User: The target is an XRE family transcriptional regulator from the Brucella/Ochrobactrum group.

Target sequence: MEILELLAINLRRIRVARGISQDDLALISGVERAYTGRLERGAMNPTVKTLAKLATALECSVADFFAEPDEEALLRNNLRPGRRGQTDIKE

Starting antibody Fv, numbered sequentially along each chain: VH: QVKLQQSGAEFVKAGASVKLSCKTSGYTFEDKLIHWVKQSPGQGLEWIGEIALDTADTNYNQKFKGKATLTVDKSSSTAYMHLNSLTSEDSAVYYCTSRFRSESSWGQGTTVTVSS VL: DIELTQSPLSLPVSLGDQASISCTSSQSVDPDDDDGSVHWYLQKPGQSPKLLIYTISRRGSGVPDRFSGSGSGTDFTLKISRVEAADLGIYFCSQESDDPFTFGGGTKLEIK

Modelled complex:
Amino acid sequence: MEILELLAINLRRIRVARGISQDDLALISGVERAYTGRLERGAMNPTVKTLAKLATALECSVADFFAEPDEEALLRNNLRPGRRGQTDIKE
Amino acid sequence: QVKLQQSGAEFVKAGASVKLSCKTSGYTFEDKLIHWVKQSPGQGLEWIGEIALDTADTNYNQKFKGKATLTVDKSSSTAYMHLNSLTSEDSAVYYCTSRFRSESSWGQGTTVTVSS
Amino acid sequence: DIELTQSPLSLPVSLGDQASISCTSSQSVDPDDDDGSVHWYLQKPGQSPKLLIYTISRRGSGVPDRFSGSGSGTDFTLKISRVEAADLGIYFCSQESDDPFTFGGGTKLEIK
């Protein structure tokens, strides 16, 4: 699995599990909403400083963004209708 | 307060290239995007693409791939847009813009006029 | 691309009137696990667009409370409770939920 894809899956999982929107994450972390949106689609290569801001806001560690996702979470992410745009996968 | 200062108007012949600038001030570059928007005559607005100021990563509207190239110079806090192979359809006002939640900044716009 | 259709294209009003502007998307822009990224801008003659409403209903910085936004799914509305001369210009909706980001065609708010 590509590293940016792994980050995207975990970031979205942790954010959704905390019940907060990308706008709320932007307020808490200081990371622009559009930037986080790109990260959750695997379309942006962040800095370590950016990851630290997001981890602090989500009350988790940077290491949690690279945890191995379970098979059901991978399937759920691919099958959910109305997900935020599944368009621009950056290679 | 974030401020975006764009370069001056461009009057160029068809087939030429132009490089527009957008100087940013008012906070650090980390975690910020600069978006570029074209406003055509008759008021149409089109998103061209974006660039991350800290990493220089870009995302483009497919319509503008090959036409526009976005770059950034971190040392001068300046984003650039290069437009190549200009035609009369490229005549427009071009904006750079940045938004963080309730705060929005737009440059004043750069008018590009392409003569045939 | 998600097409945004605004209605009406021109909205003549008297000062003090209530105004309502519609923005309809060709696909849903209100995902079920996040906020919808639908925004409204005002562009006055000779000026850059300025943010009024972000994320469907949240007012931008310094925007008076007579501006309100609402909607879900594909249908979004901007309302102005009492139009002032400073409100005249062209209103655009935009969406940033799907790439490419897109804008509505505009609604001109003008005096009768």
């Amino acid at each position: 699995m590509e590293i940016l894809e792994l980050l995207a899956i975990n970031l979205r999982r942790i954010r959704v599990a905390r019940g907060i929107s990308q706008d709320d994450l932007a307020l808490i972390s200081g990371v622009e909403r559009a930037y986080t949106g790109r990260l959750e689609r695997g379309a942006m290569n962040p800095t370590v400083k950016t990851l630290a801001k997001l981890a602090t806001a989500l009350e988790c560690s940077v290491a949690d963004f690279f945890a191995e996702p379970d098979e059901e979470a991978l399937l759920r992410n691919n099958l959910r209708p109305g997900r935020r745009g599944q368009t621009d996968i950056k290679e | 307060q974030v401020k975006l200062q764009q370069s001056g108007a461009e009057f160029v012949k068809a087939g030429a290239s132009v490089k527009l600038s957008c100087k940013t001030s008012g906070y650090t570059f980390e975690d910020k995007l600069i978006h570029w928007v074209k406003q055509s005559p008759g008021q149409g607005l089109e998103w061209i693409g974006e660039i991350a100021l800290d990493t220089a990563d870009t995302n483009y509207n497919q319509k503008f791939k090959g036409k526009a190239t976005l770059t950034v110079d971190k040392s001068s806090s300046t984003a650039y847009m290069h437009l190549n192979s200009l035609t009369s359809e490229d005549s427009a006002v071009y904006y750079c813009t940045s938004r963080f939640r309730s705060e929005s900044s737009w440059g004043q716009g750069t008018t590009v006029t392409v003569s045939s | 691309d998600i097409e945004l259709t605004q209605s009406p294209l021109s909205l003549p009003v008297s000062l003090g009137d209530q105004a309502s502007i519609s923005c309809t998307s060709s696909q849903s822009v209100d995902p079920d696990d996040d906020d919808g990224s639908v925004h409204w801008y005002l562009q006055k003659p000779g000026q850059s667009p300025k943010l009024l409403i972000y994320t469907i209903s949240r007012r931008g910085s310094g925007v008076p409370d007579r501006f309100s936004g609402s909607g879900s799914g594909t249908d979004f509305t901007l309302k102005i409770s009492r139009v002032e001369a400073a409100d005249l210009g062209i209103y655009f909706c935009s969406q940033e939920s799907d790439d490419p980001f897109t804008f509505g065609g505009g609604t001109k708010l003008e005096i009768k």

Expert: All structures and binding effects discussed here are computed, and none has been measured.

User: With H: and L: marking the antibody chains and target residues unprefixed, what does H:F100V + L:R58S + L:D98N do?

Expert: This variant is predicted to destabilize the complex, so the starting design remains the reference. In CDR-H3, H:Phe100 lies against Ala26, Gly30, Val31 and Glu32, whereas the smaller valine only grazes Gly30. L:Ser58 loses the arginine's salt bridge to Asp24, and position L:98 makes no lasting contact either way. Both losses could matter.

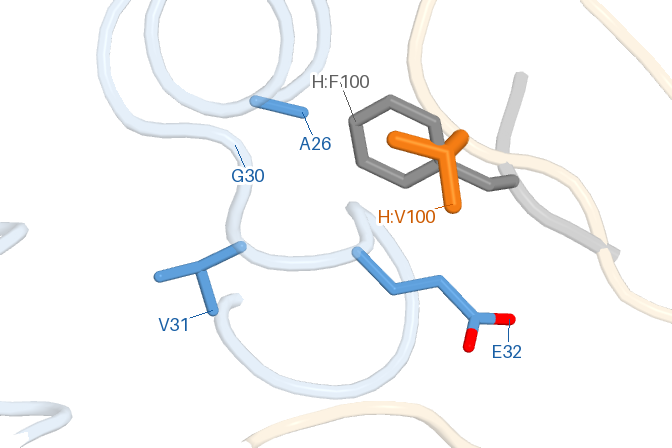
H:F100V beside Ala26, Gly30, Val31 and Glu32, with the old side chain gray, the new one orange and target residues blue. Dashes in these pictures mark polar contacts in a single prediction; the discussion ignores those that don't recur across predictions.

User: What about L:T55Y?

Expert: Predicted stability is about the same, and the reference stays. In CDR-L2, L:Thr55 hydrogen-bonds to Asp23 and Arg33. Tyrosine gives up those bonds and rests against Asp23 and Leu27 in a shifted pose, so added surface contact may offset the polar losses.

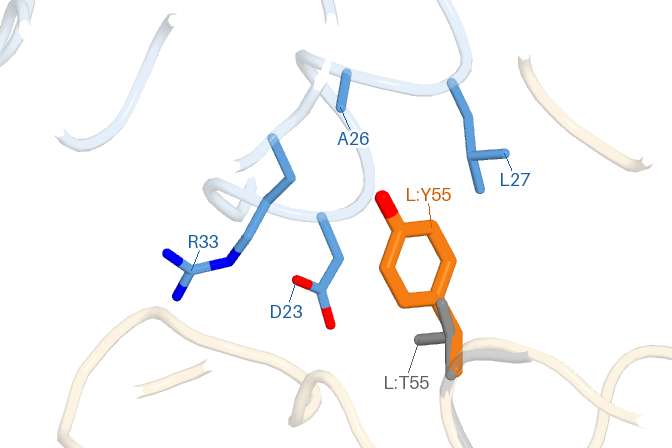
L:T55Y near Asp23, Leu27 and Arg33, with the old binder overlaid on the new pose.

User: And H:D57L?

Expert: The swap is predicted to destabilize the complex and is dropped. Leucine keeps this CDR-H2 position against Met44, but cannot reproduce the aspartate's hydrogen bond to the Asn45 backbone or its salt bridge with Lys90. The pose moves, and H:Phe100 loses much of its packing. A polar side chain seems better suited here.

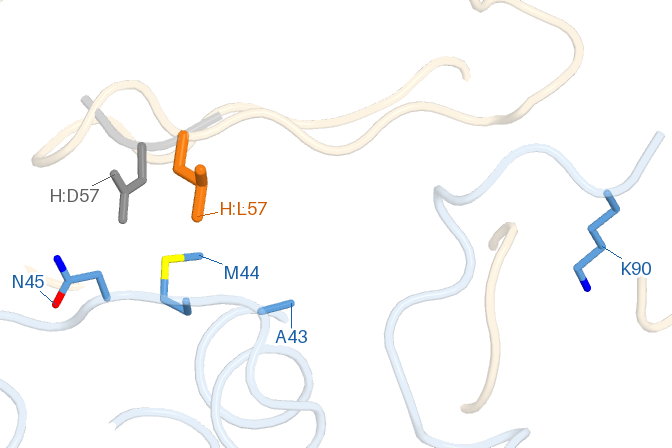
H:D57L with Met44, Asn45 and Lys90.

User: How does H:D31S fare?

Expert: It is predicted to stabilize the complex and becomes the reference. The CDR-H1 aspartate touches Val31, hydrogen-bonds to Thr50 and forms a salt bridge with Lys53. Serine still touches Val31, hydrogen-bonds to both Thr50 and Lys53, and adds a backbone-to-backbone bond with Glu32. A small hydroxyl may satisfy these partners without the cost of partly burying a charge.

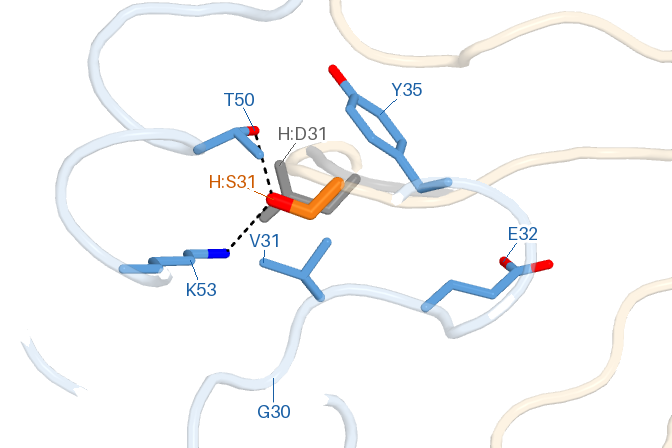
H:D31S among Val31, Glu32, Thr50 and Lys53.

User: What happens with L:D30Q?

Expert: The prediction is essentially unchanged, so the reference stands. Neither aspartate nor glutamine at this CDR-L1 position engages the target consistently, which probably explains why the charge is dispensable.

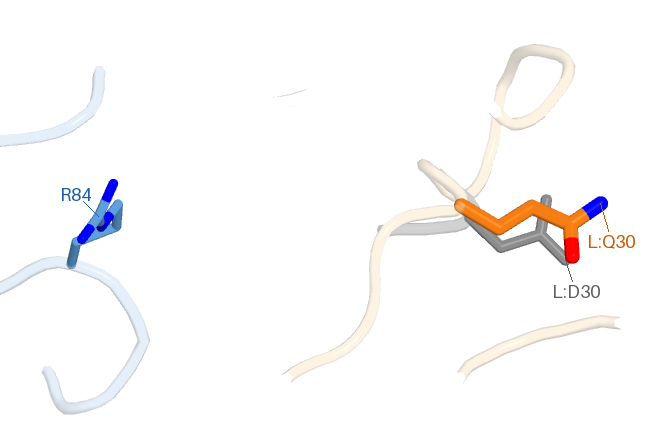
L:D30Q shown with Arg84.

User: And L:D99V?

Expert: Valine is predicted to destabilize the complex and is not kept. L:Asp99 in CDR-L3 forms a salt bridge with Arg38, while valine merely brushes Arg41. L:Phe101 also loses contact with Arg38. H:Asp57 picks up a salt bridge to that arginine, but this apparently does not compensate.

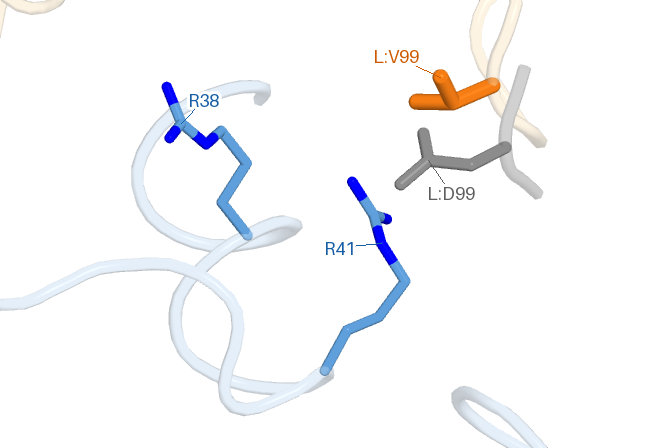
L:D99V beside Arg38 and Arg41.

User: What about H:E30D + L:D35P + L:R58S?

Expert: Together they are predicted to destabilize the complex, leaving the reference in place. H:Glu30 forms salt bridges with Lys49 and Lys53, which the shorter aspartate hardly reaches. L:Pro35 keeps the backbone bond to Arg33 but loses the hydrogen bond to Ser21, and L:Ser58 again gives up Asp24. No single swap can be blamed.

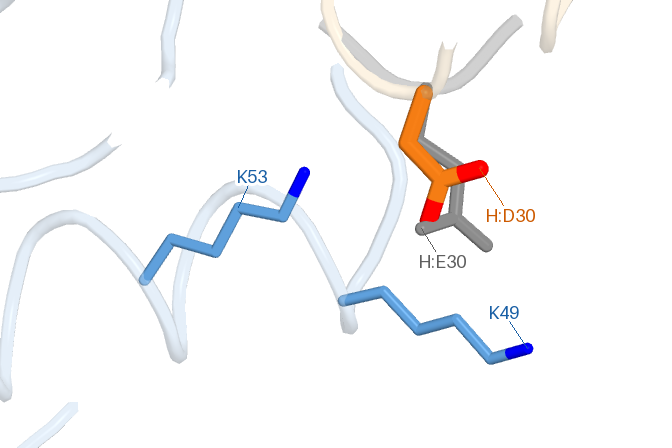
H:E30D with Lys49 and Lys53.

User: And H:E30D + L:G36P + L:S97T?

Expert: This combination is predicted to leave stability about level and is not adopted. Here H:Asp30 does form a salt bridge with Lys49, and its backbone bonds to Lys53. The light-chain swaps affect positions that only skim Arg33 and Arg41. Either acid thus seems workable at H:30, depending on its surroundings.

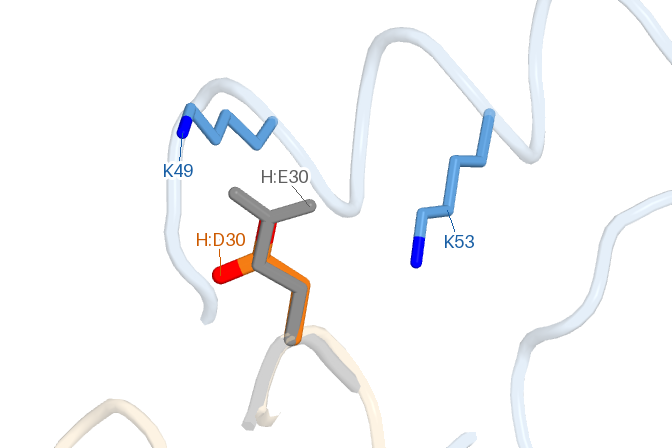
H:E30D next to Lys49 and Lys53.

User: What does H:L33R + H:D57Q + L:Q27W do?

Expert: It is predicted to destabilize the complex severely and is discarded. No reliable pose emerges, so the new contacts are unknown. In the reference, H:Leu33 nestles among Glu32, Ala34, Tyr35 and Met44, H:Asp57 bonds to the Asn45 backbone, and L:Gln27 has no regular partner. A long, charged arginine may fit that largely nonpolar site poorly, though the swaps cannot be separated.

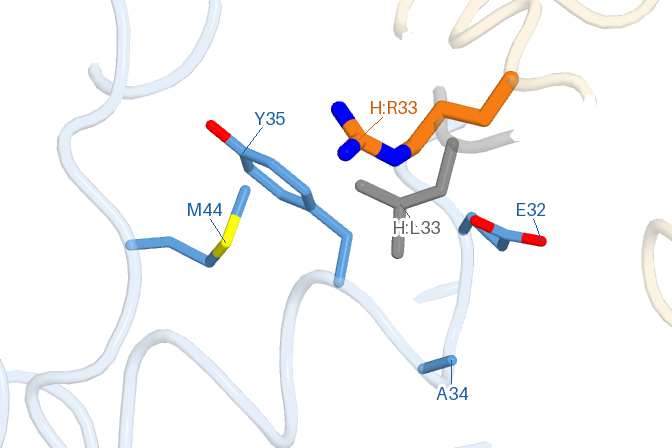
H:L33R with Glu32, Ala34, Tyr35 and Met44.

User: How about L:Q27T + L:V29D + L:F101Q?

Expert: The reference holds, as this variant is predicted to destabilize the complex. Positions L:27 and L:29 make no persistent target contact before or after. L:Phe101 lies against Arg38, and glutamine loses that contact. An aromatic ring suits arginine's flat guanidinium group, making this a plausible cause, although the other swaps could disturb CDR-L1.

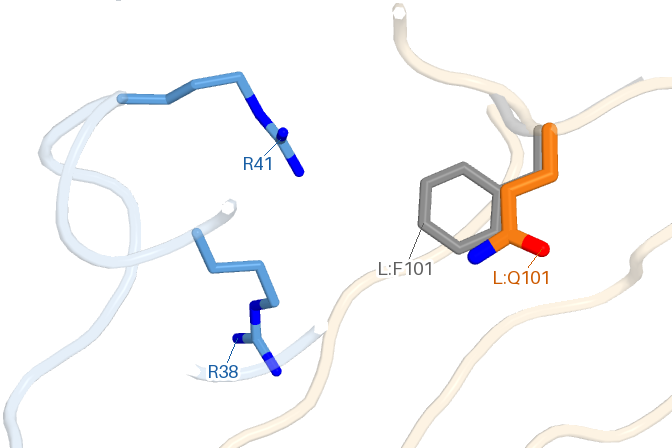
L:F101Q near Arg38 and Arg41.

User: And H:R101G?

Expert: Little change in stability is predicted, and the reference keeps its arginine. H:Arg101 hydrogen-bonds to the Asp23 backbone and leans on Ala26 and Leu27, while glycine makes only a glancing contact with Leu27. The contacts do not explain why so much can be removed so cheaply.

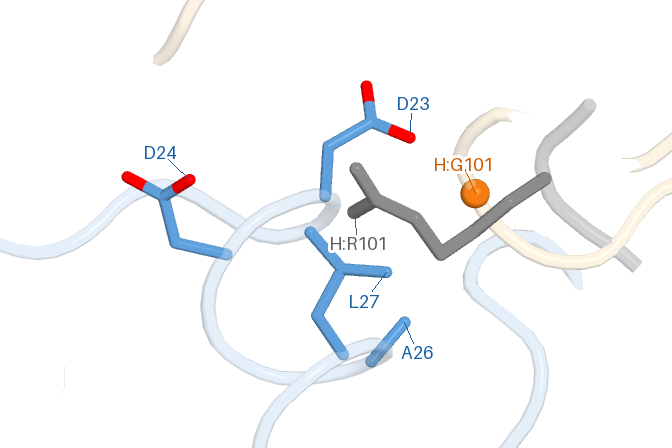
H:R101G with Asp23, Ala26 and Leu27.

User: What about H:L33A?

Expert: This swap alone is predicted to destabilize the complex severely, and it is dropped. The variant has no dependable pose. Alanine is presumably too short to fill the space leucine occupies among Glu32, Ala34, Tyr35 and Met44, suggesting that this CDR-H1 side chain anchors the interface.

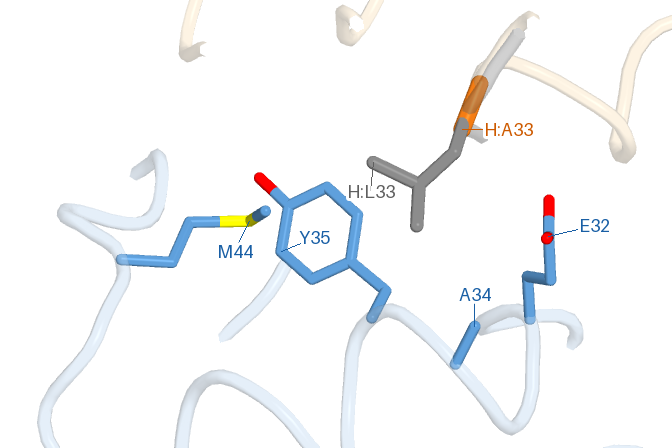
H:L33A overlaid on the earlier design's pose, with Glu32, Ala34, Tyr35 and Met44.

User: What comes of H:N59R + L:D32N + L:D35N?

Expert: These swaps are predicted to destabilize the complex and are left behind. Like the asparagine, H:Arg59 touches Arg38, but it brings positive charge close to both Arg38 and Arg41. L:Asn35 loses the bonds to Ser21 and Arg33, while L:32 stays unengaged. Repulsion and lost hydrogen bonds may both contribute.

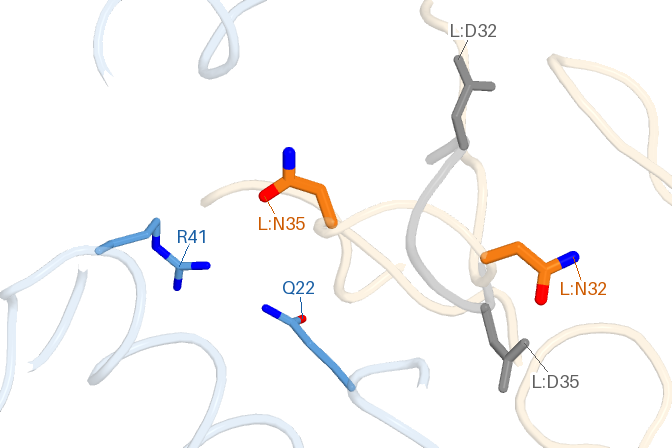
L:D35N and L:D32N with Gln22 and Arg41, the old binder overlaid on the new pose.

User: And H:S31N?

Expert: Asparagine is predicted to destabilize the complex, so serine stays. H:Asn31 touches Val31, Tyr35 and Thr50 but loses serine's hydrogen bonds to Thr50, Lys53 and the Glu32 backbone. Since both aspartate and asparagine trail serine, small size and hydrogen-bond geometry seem to matter more than simply removing the charge.

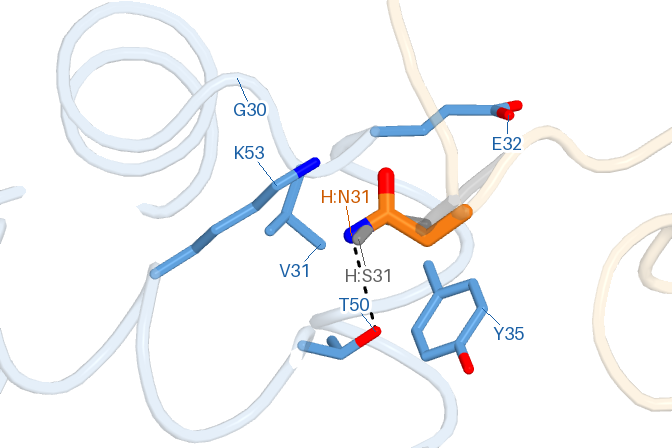
H:S31N among Val31, Glu32, Tyr35, Thr50 and Lys53.

User: What about H:S31Y + L:D33K + L:D34N?

Expert: The variant is predicted to destabilize the complex greatly and is set aside. H:Tyr31 keeps the backbone bond with Glu32 but touches Thr50 and Lys53 without hydrogen-bonding to them. L:Lys33 loses the salt bridge to Arg12, and L:Asn34 loses those to Arg15 and Arg33. In the shifted pose L:Asp35 takes over Arg12 and Arg15, apparently without making up for the added bulk and missing acids.

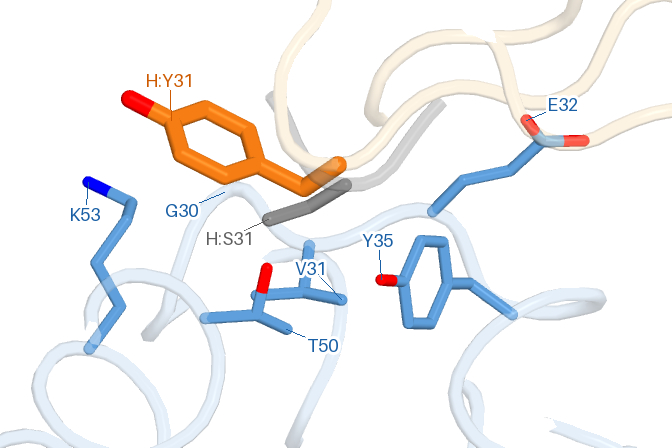
H:S31Y with Val31, Glu32, Thr50 and Lys53.

User: And H:S31D + H:L33A + H:R101F?

Expert: This set is predicted to destabilize the complex sharply, and the reference is retained. With no trustworthy pose, the new contacts cannot be described. H:L33A has a similar effect by itself and could account for the result, while H:S31D undoes an earlier gain. Little can be concluded about phenylalanine at H:101.

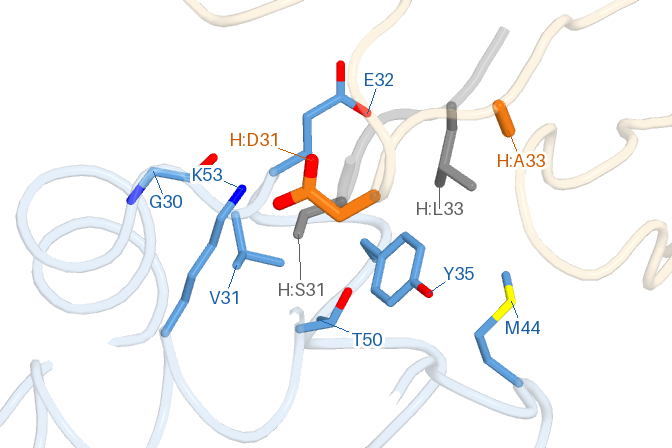
H:S31D and H:L33A with Val31, Glu32, Tyr35, Met44, Thr50 and Lys53.

User: How does H:Y27V + L:S37D + L:F101W fare?

Expert: It is predicted to stabilize the complex, and all three swaps enter the reference. L:Ser37 is only loosely in touch with Arg33, whereas aspartate sits against it and forms a salt bridge. L:Trp101 contacts Ala34 in place of Arg38, and H:Val27 gives up the tyrosine's faint contact with Glu32. The new charge pair is an appealing explanation, but it is not tested alone.

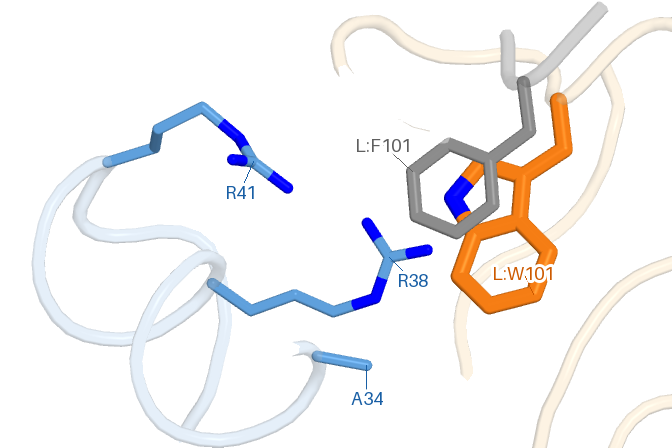
L:F101W near Ala34, Arg38 and Arg41.

User: And H:E50Q + H:T55H + L:W101F?

Expert: This variant is also predicted to stabilize the complex and becomes the reference. H:Gln50 stays against Arg38, replacing a salt bridge with a hydrogen bond. Where H:Thr55 only skims the target, histidine bonds to the Asn45 backbone and rests on Thr47. The restored L:Phe101 touches both Ala34 and Arg38, and the shifted pose brings framework H:Trp47 against Arg38 too. Closer packing may explain the gain, though no swap can claim it individually.

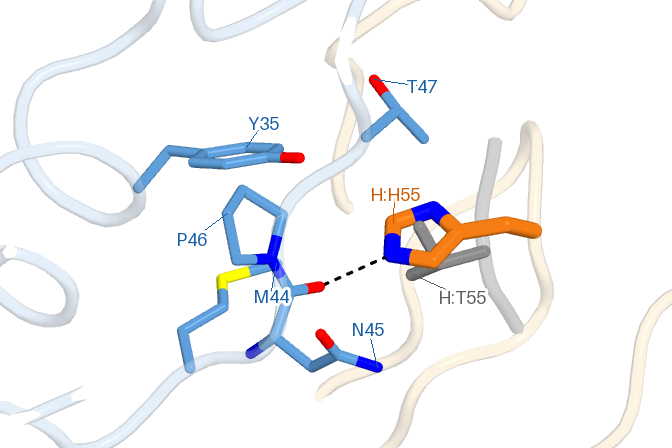
H:T55H beside Tyr35, Asn45, Pro46 and Thr47.

User: Which design is best overall, and what does this target want from a binder?

Expert: The best is that last reference, carrying H:Y27V + H:D31S + H:E50Q + H:T55H + L:S37D. It is predicted to form a much more stable complex than the starting design, with a confidently modelled interface.

Final sequence: VH: QVKLQQSGAEFVKAGASVKLSCKTSGVTFESKLIHWVKQSPGQGLEWIGQIALDHADTNYNQKFKGKATLTVDKSSSTAYMHLNSLTSEDSAVYYCTSRFRSESSWGQGTTVTVSS VL: DIELTQSPLSLPVSLGDQASISCTSSQSVDPDDDDGDVHWYLQKPGQSPKLLIYTISRRGSGVPDRFSGSGSGTDFTLKISRVEAADLGIYFCSQESDDPFTFGGGTKLEIK

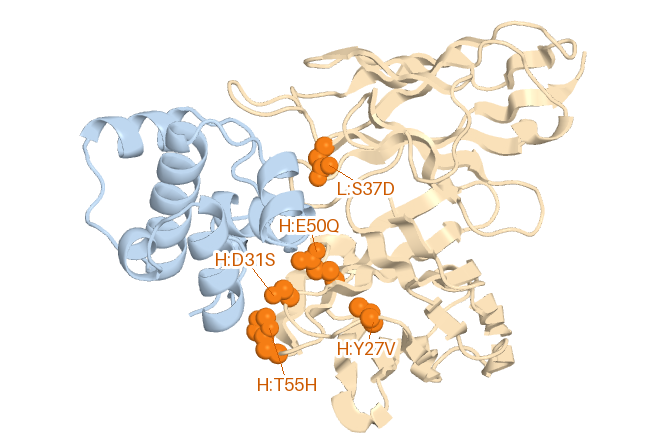
The whole final complex, with the target pale blue, the binder pale orange and side chains that differ from the start as orange spheres.

The predictions favor leucine at H:33 against Glu32, Ala34 and Tyr35, and a small serine at H:31 bonding to Thr50 and Lys53. These have the clearest support from single swaps, along with aspartate at H:57 near Asn45 and at L:99 facing Arg38.

Combined swaps suggest keeping acids opposite the other basic residues: H:30 by Lys49 and Lys53, and L:33, L:34 and L:37 by Arg12, Arg15 and Arg33. They also favor aromatic rings at H:100 and L:101, and the neutral hydrogen-bonding pair H:Gln50 and H:His55. Positions L:30, L:55 and H:101 tolerate the swaps tried.

The predictions argue against shrinking H:Leu33, enlarging H:Ser31 or making H:Asp57 or L:Asp99 nonpolar, and, less directly, against placing positive charge beside the target's arginines.